# Fitting a minibinder to a DUF2796 protein

A β-sheet face that mixes oily and acidic side chains poses a chemical problem: a binder must shield the former from water without stranding the latter. The target, a DUF2796 domain-containing protein from Gammaproteobacteria, offers such a face to a 64-residue minibinder.

Target sequence: MRIAPYLFSAVCGFAVMPITNAHEESHGHKHHEHHEHHQHEGHRHHGAHVHGMATLDLVMDGQELMLHLQSPLMNFLGFEHQPETEQQKAIYHDMLQQLEMLDVLLTVEGSTCKAESIEIDEPFDSQGQAGHADLDVSYFVRCEQPDNITGLKINLFDVYNRLETLQVQMVLPTGQQQLELNPQRTTIRIN

Starting binder: MEERISLYLKDKETGILKAFKDISVEEAIEIVKKYPNNGLFLKKNGEWKLFKGSKEEWLKELKQ

Modelled complex:
């Protein structure tokens, strides 16, 4: 099987919005944009939005480890709209508290590390009522013995059952690598 | 003497992370202007300055 699973789901998102009259990319050539897509704007950000999948970008530089987590909110909340019920608000609040703890994201093997800052982008901060939003969290971490780091154990799968895969890109002193993690393979080897 | 910049950018189309380490301010400005990207991390003179930001915010930080 090809790598199609990574991307085909994004295309299927258009099934909900096969606007028969707006499907004229080959015609709307000279015009700039199809004037009336007012309801369809929510469909296009589904293109890279894959439920069950999140990404982690990490950069290791001296004593500093920089991480950026990005995910559909579905993976963490079980819904992708502004919380409406008290239960949804509590789930959202709990997620924010959890993600402010480095231990929820990962454990560094071989060195003592401490988050110097953790920044969570507000996913509902605008009139973007597209019906789903992404989680973006940035971690600024300082490690006391960076040369002793042998691995990073990702802990997200233990906390968030809807998360199925984590696509990791990393820039290490030794080079750049990519790998996929899942509940059965949660450790990144450093070396 | 010279300001040293490290940039970590994510290609808007492919999602691939690109790293440009220990470059000049002028090189960093050219990279930010030229490529459609999602900027992730900006390090200037050994200090992390931005975690994300618009192209305009990145250029403002680089030109200070």
């Amino acid at each position: 099987m090809r790598i199609a699973p990574y991307l085909f789901s994004a295309v299927c998102g258009f099934a909900v919005m096969p606007i028969t009259n707006a499907h004229e990319e080959s015609h709307g050539h000279k015009h700039h944009e199809h004037h009336e897509h007012h309801q369809h704007e929510g469909h296009r950000h589904h293109g890279a939005h894959v439920h069950g999948m999140a990404t982690l970008d990490l950069v290791m530089d001296g004593q500093e480890l920089m991480l950026h987590l990005q995910s559909p909110l579905m993976n963490f909340l079980g819904f992708e709209h502004q919380p409406e019920t008290e239960q949804q608000k509590a789930i959202y609040h709990d997620m924010l508290q959890q993600l402010e703890m480095l231990d929820v994201l990962l454990t560094v093997e071989g060195s003592t590390c401490k988050a110097e800052s953790i920044e969570i982008d507000e996913p509902f901060d605008s009139q973007g009522q597209a019906g789903h939003a992404d989680l973006d969290v940035s971690y600024f971490v300082r490690c006391e013995q960076p040369d002793n780091i042998t691995g990073l154990k990702i802990n997200l799968f233990d906390v968030y059952n809807r998360l199925e895969t984590l696509q990791v890109q990393m820039v290490l002193p030794t080079g750049q690598q990519q790998l996929e993690l899942n509940p059965q393979r949660t450790t990144i080897r450093i070396n | 003497m010279e300001e040293r910049i490290s940039l970590y950018l994510k290609d808007k189309e492919t999602g691939i992370l690109k790293a440009f380490k220990d470059i000049s301010v002028e090189e960093a400005i050219e990279i930010v202007k030229k490529y459609p990207n999602n900027g992730l991390f900006l390090k200037k003179n050994g200090e992390w300055k931005l975690f994300k930001g618009s192209k305009e915010e990145w250029l403002k930080e680089l030109k200070q």

All structures and outcomes here are computed predictions, untested at the bench. Each design is built from, and compared with, the best so far, called the incumbent. Changes always refer to binder residues.

## A19->S + K43->R

A19, on strand 2, packs against target V171, and K43, on strand 3, forms a salt bridge with target D61. The variant is predicted to bind less avidly than the incumbent. The pose shifts, R43 keeps the bridge, and S19 only grazes V171. A hydroxyl may suit that nonpolar spot poorly, but either change could be responsible.

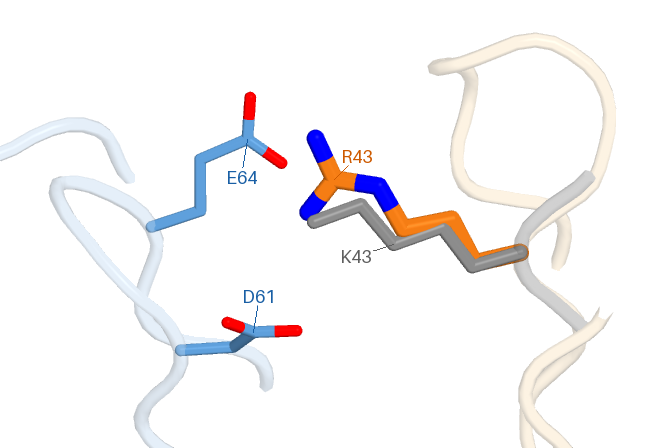
K43->R near target D61 and E64, with the old side chain gray, the new one orange and target residues blue. These views use one predicted model apiece and draw its polar contacts as dashes; the description keeps to bonds found in a majority of the models.

## L7->I

L7, on strand 1, has no lasting contact with the target. Predicted affinity following L7->I turns out about the same. Isoleucine makes none either, so the swap probably goes unnoticed at the interface.

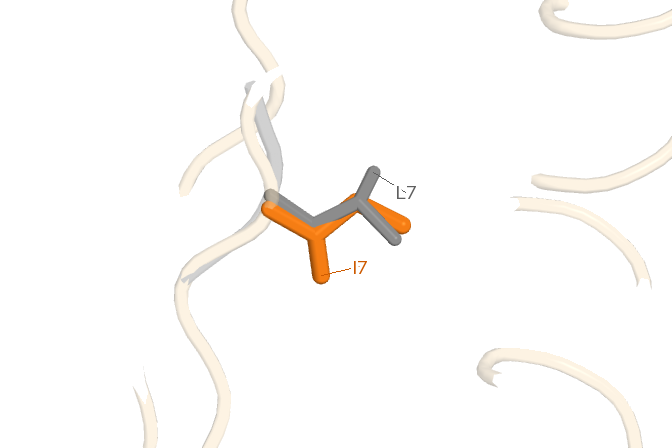
L7->I, with no target residue near enough to draw.

## W48->N

W48, on strand 4, rests against target D61, M66 and F140 and hydrogen-bonds to E64. The modelled outcome for binding is a decline. N48 keeps the E64 bond and the F140 contact, while binder Y8 and K43 gain hydrogen bonds to D61. These apparently cannot replace the broad indole ring that covered M66.

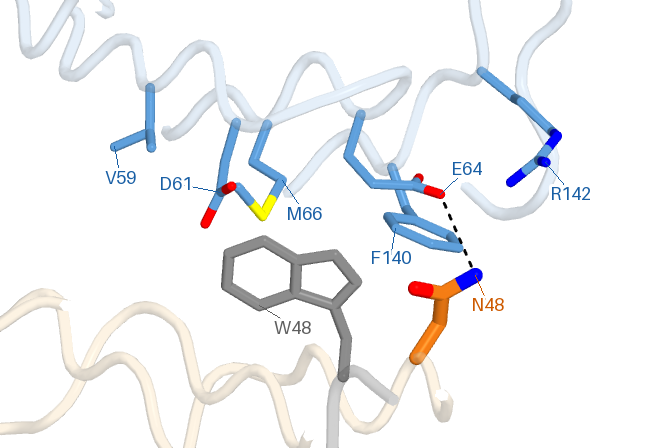
W48->N among target D61, E64, M66 and F140.

## L40->N + W48->N

The same tryptophan change is joined by one at L40, a loop residue lying against target D57 and H68. This binder is predicted to bind far more weakly. N48 behaves as before, and N40 hydrogen-bonds to D57 but leaves H68. The drop exceeds that of W48->N alone, suggesting that leucine's packing is worth more here than the new polar bond.

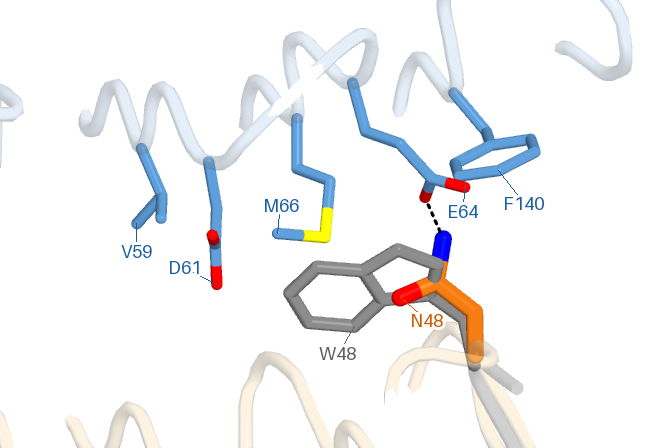
W48->N in the double variant, near target E64, M66 and F140.

## F41->D + F51->I

F41, on strand 3, contacts target V59, M66, L67, H68 and F140, while loop residue F51 lies on E119, S138 and F140. The variant is expected to bind less avidly than the incumbent. In a shifted pose, D41 retains only the M66 packing and hydrogen-bonds to H68, and I51 has no stable partner. A carboxylate on a largely hydrophobic patch is a plausible cost, though the pair leaves the cause open.

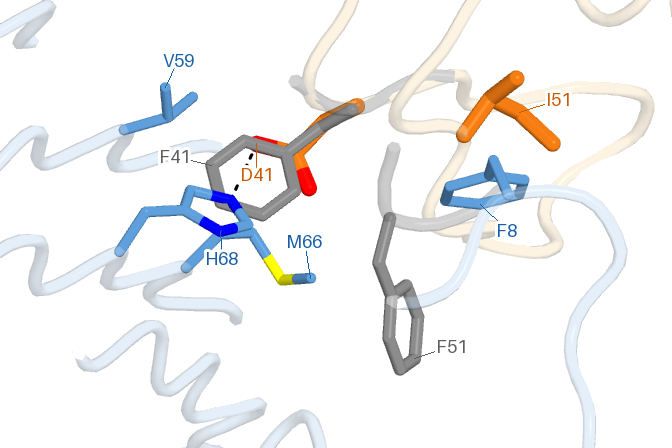
F41->D + F51->I near target V59, M66 and H68, with the old binder superimposed on the new pose.

## F51->Q + K52->E

F51 changes again, now with its loop neighbor K52, which forms salt bridges with target D121 and D136. Computed affinity turns out lower. The binder moves, bringing its Y8 against target V171, and Q51 touches only S138. E52 sits close to D136, so repulsion replacing attraction probably contributes.

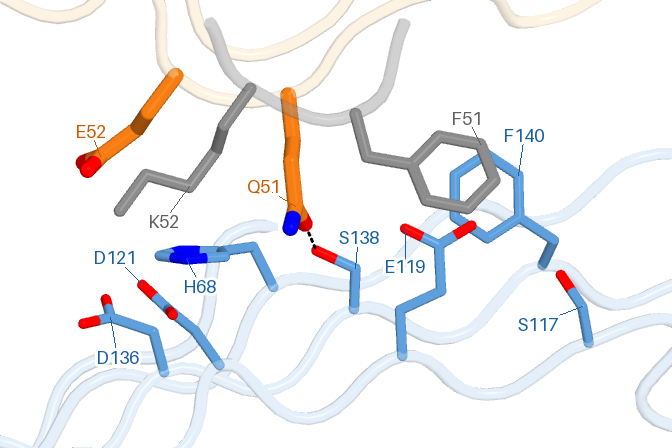
F51->Q + K52->E near target E119, D121, D136 and S138.

## Y8->F + L17->Q

Y8, on strand 1, leans on target V59. L17, on strand 2, packs against target Q169 and V171, and its backbone hydrogen-bonds to Q169 and Q176. The predicted outcome is a steep decline in binding. In the altered pose, F8 spreads over D57, V59 and V171, but Q17 keeps only its Q169 packing, and binder F41 slips off V59. Losing the backbone bonds may have loosened the strand's alignment.

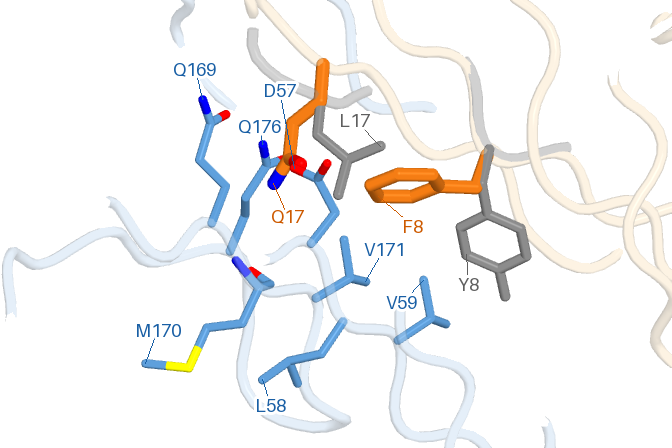
Y8->F + L17->Q near target D57, V59, Q169 and V171, with the old binder overlaid on the new pose.

## F41->E

This time F41, the ring covering the patch around target V59, M66 and F140, changes alone. The binder is modelled to bind much more weakly. E41 touches only M66, and binder F51 loses target E119. Glutamate is costly to strip of water and lacks a ring's flat surface, which likely explains the loss.

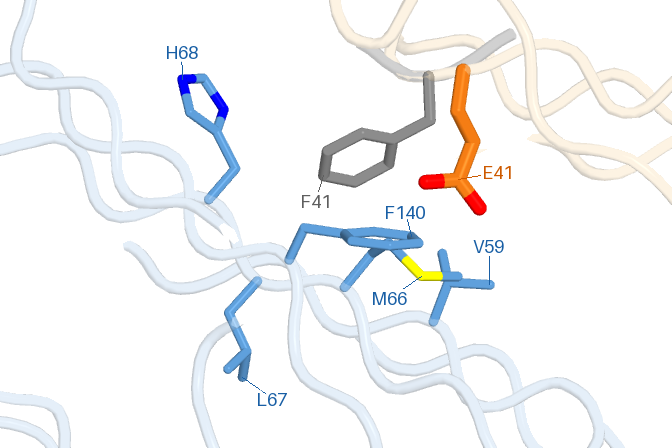
F41->E facing target V59, M66, L67, H68 and F140.

## Y8->R + K10->L

Both positions lie on strand 1, where Y8 touches target V59 and K10 both packs against and forms a salt bridge with target D57. The variant is expected to bind far less avidly than the incumbent. No reliable bound arrangement emerges, so new contacts cannot be read. Putting a charge by the valine and removing one by the aspartate could each be harmful.

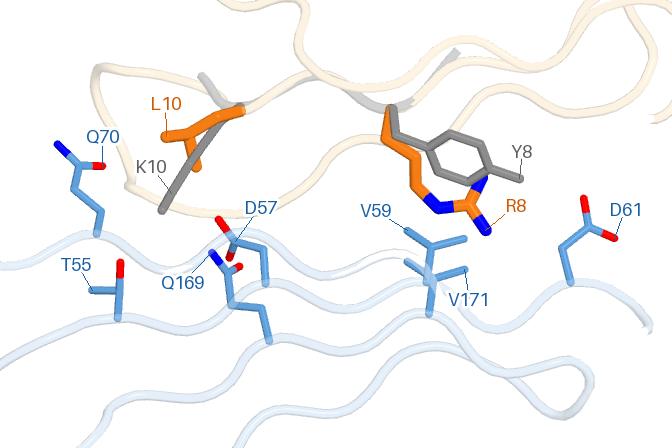
Y8->R + K10->L near target D57 and V59, with the variant placed on the earlier design's pose.

## F51->L

F51, lying on target E119, S138 and F140, now changes by itself. Predicted affinity turns out essentially unchanged, and the incumbent stays. L51 makes no lasting contact, but as the pose adjusts, binder L50 reaches S138 and K52 trades D136 for E119. This ring seems dispensable, which points toward the accompanying changes in the earlier F51 designs.

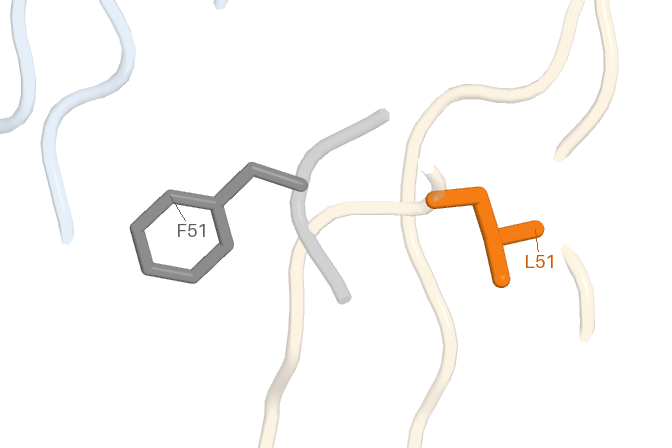
F51->L with the old binder overlaid on the new pose and no target residue close enough to show.

## G15->E + L17->K

On strand 2, the backbones of G15 and L17 hydrogen-bond to target Q169, and L17 also engages Q176 and V171. The computed outcome for binding is a decline. The pose shifts and E15 has no steady partner. K17 forms a salt bridge with D57 and still touches Q169, but leaves V171. The bridge apparently fails to make up for the lost backbone bonds and packing.

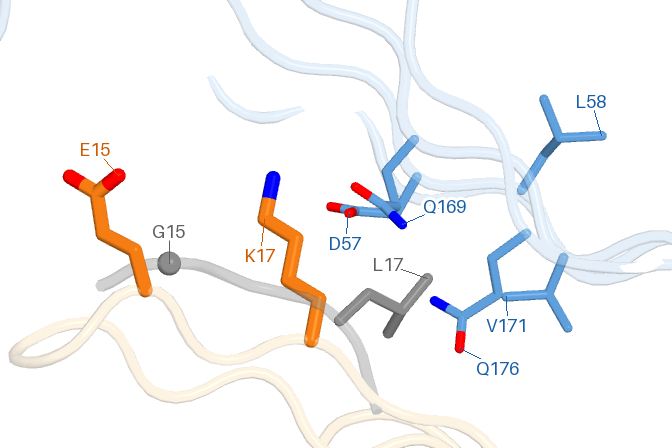
G15->E + L17->K near target D57, Q169, V171 and Q176.

## F41->Q + W48->I

F41 and W48 together cover target M66 and F140. Following these changes, the binder is expected to bind far more weakly. It repositions, with Q41 just brushing target E64 and I48 resting against it. Neither covers the hydrophobic patch, consistent with the losses seen when each ring was replaced separately.

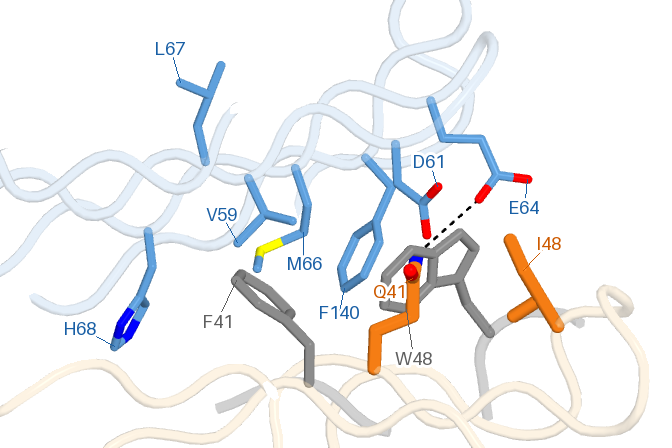
F41->Q + W48->I near target E64, M66 and F140.

## G15->K + L17->I

G15 and L17, the strand 2 pair beside target Q169, V171 and Q176, change again. The variant is predicted to bind more avidly and becomes the incumbent. K15 only skims Q169 and Q176, while I17 packs against D57, Q169 and V171 and keeps the backbone bond to Q176.

As the pose shifts, binder Y8 gains packing on target D61 and M66 and a hydrogen bond to D61. Meanwhile, binder A19 leaves V171, K43 loses its D61 bridge, and W48 loses its E64 bond. Isoleucine is nonpolar and favors strands, and lysine may suit an acidic target, but neither can be credited alone.

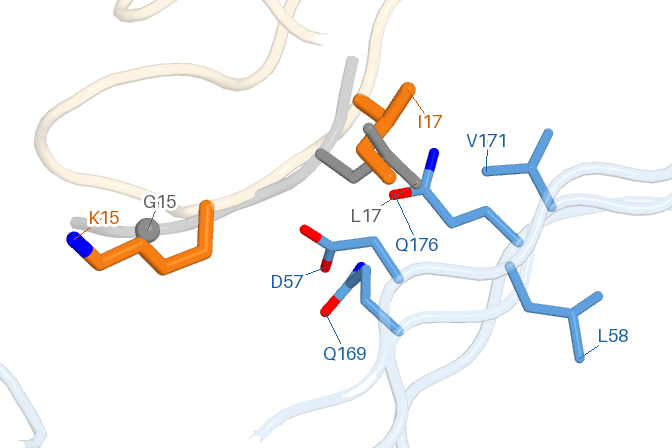
G15->K + L17->I near target D57, Q169, V171 and Q176.

## L50->Y

In the new incumbent, which carries K15 and I17, strand 4 residue L50 touches target H68 and S138. Modelled affinity following L50->Y turns out higher, so this change is kept too. The pose moves, Y50 packs only on H68, and binder K52 loses its bridge to target D136. An aromatic ring may pair well with histidine, but the contacts alone do not explain the gain.

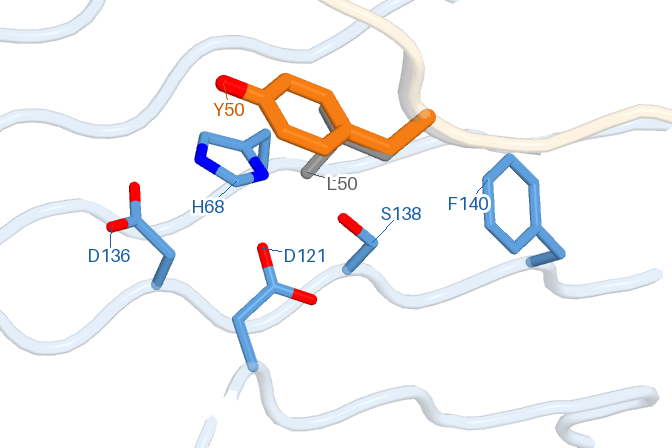
L50->Y near target H68 and S138, with the old binder superimposed on the new pose.

## K10->L

K10 still lies against target D57 and pairs with its charge. The predicted outcome for binding is a large decline. L10 keeps the packing but cannot form the bridge. In the shifted pose, binder L40 leaves D57 and F41 leaves H68, although K52 regains D136. Covering an aspartate without compensating its charge is probably costly, and may also have hurt Y8->R + K10->L.

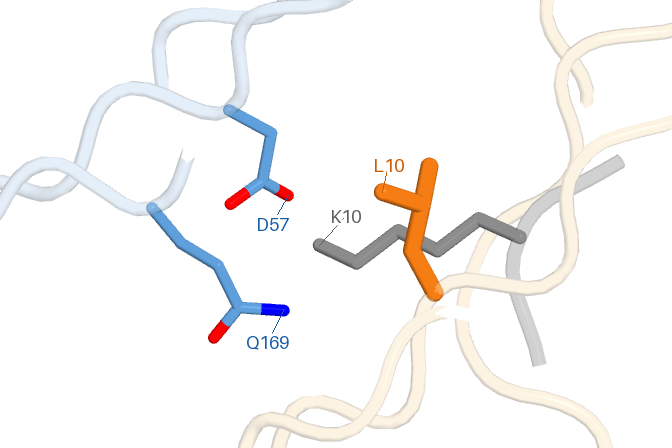
K10->L beside target D57 and Q169.

## I5->V + I16->E

I5, on strand 1, has no stable target contact, and I16, on strand 2, only grazes target Q176. This binder is predicted to bind about as strongly as the incumbent, which stays. Despite a pose shift, V5 remains unengaged and E16 merely brushes Q169 and Q176, so both positions look peripheral.

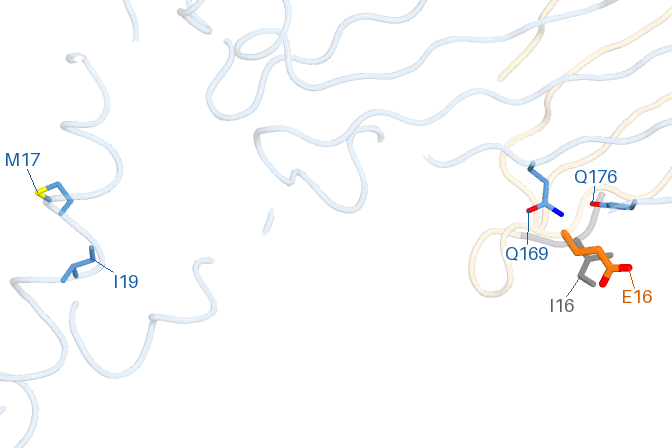
I16->E in the double variant, near target Q169 and Q176.

## I16->E

I16, lightly touching target Q176, now changes alone. The variant is expected to bind about as well as the incumbent and is not kept. The pose again shifts, with E16 skimming Q169 and Q176. This suggests the previous tie was not hiding two opposing effects.

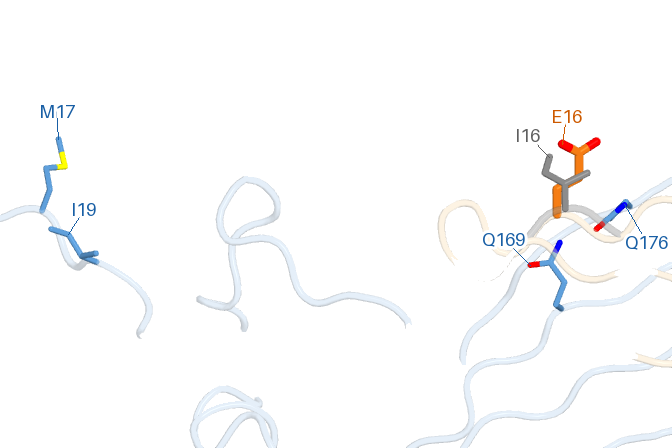
I16->E alone, near target Q169 and Q176.

## D22->F

D22, on strand 2, has no lasting partner on the target. Computed affinity turns out about the same, leaving the incumbent in place. The pose changes, but F22 finds no partner either. An added ring presumably helps only where it has a surface to cover.

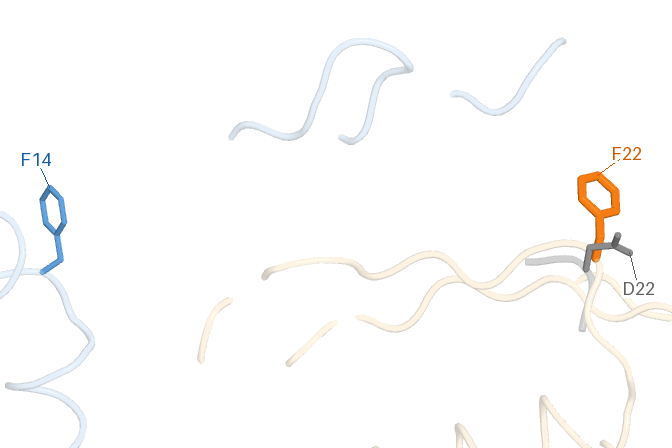
D22->F with target F14 nearby.

## What this target asks of a binder

The best design carries G15->K + L17->I + L50->Y. It is predicted to bind better than the starting binder, with a confidently modelled interface.

Final binder: MEERISLYLKDKETKIIKAFKDISVEEAIEIVKKYPNNGLFLKKNGEWKYFKGSKEEWLKELKQ

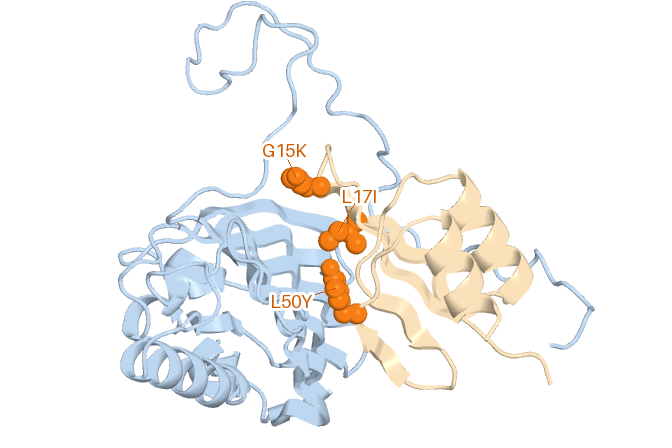
The final complex, with the target pale blue, the binder pale orange and side chains that differ from the start as orange spheres.

The predictions favor large aromatics at binder positions 41 and 48, covering target M66 and F140, with F41 also reaching V59, L67 and H68. Around them, they favor tyrosine at 50 against target H68, leucine at 40, and a nonpolar residue at 17 against target V171, its backbone bonded to Q176.

The target's acids call for polar partners. Binder K10 pairs with D57 and appears especially important. In the final model, binder K21 pairs with D61, while Y8 hydrogen-bonds to it and packs on V59 and M66. Binder positions 5, 7, 16 and 22 tolerate the changes tried, as does 51 with leucine.

The predictions disfavor polar or charged replacements for the central rings, removal of the charge at 10, and probably an acid at 52 beside target D136. A new hydrogen bond or salt bridge seldom seems to repay lost hydrophobic packing on this face.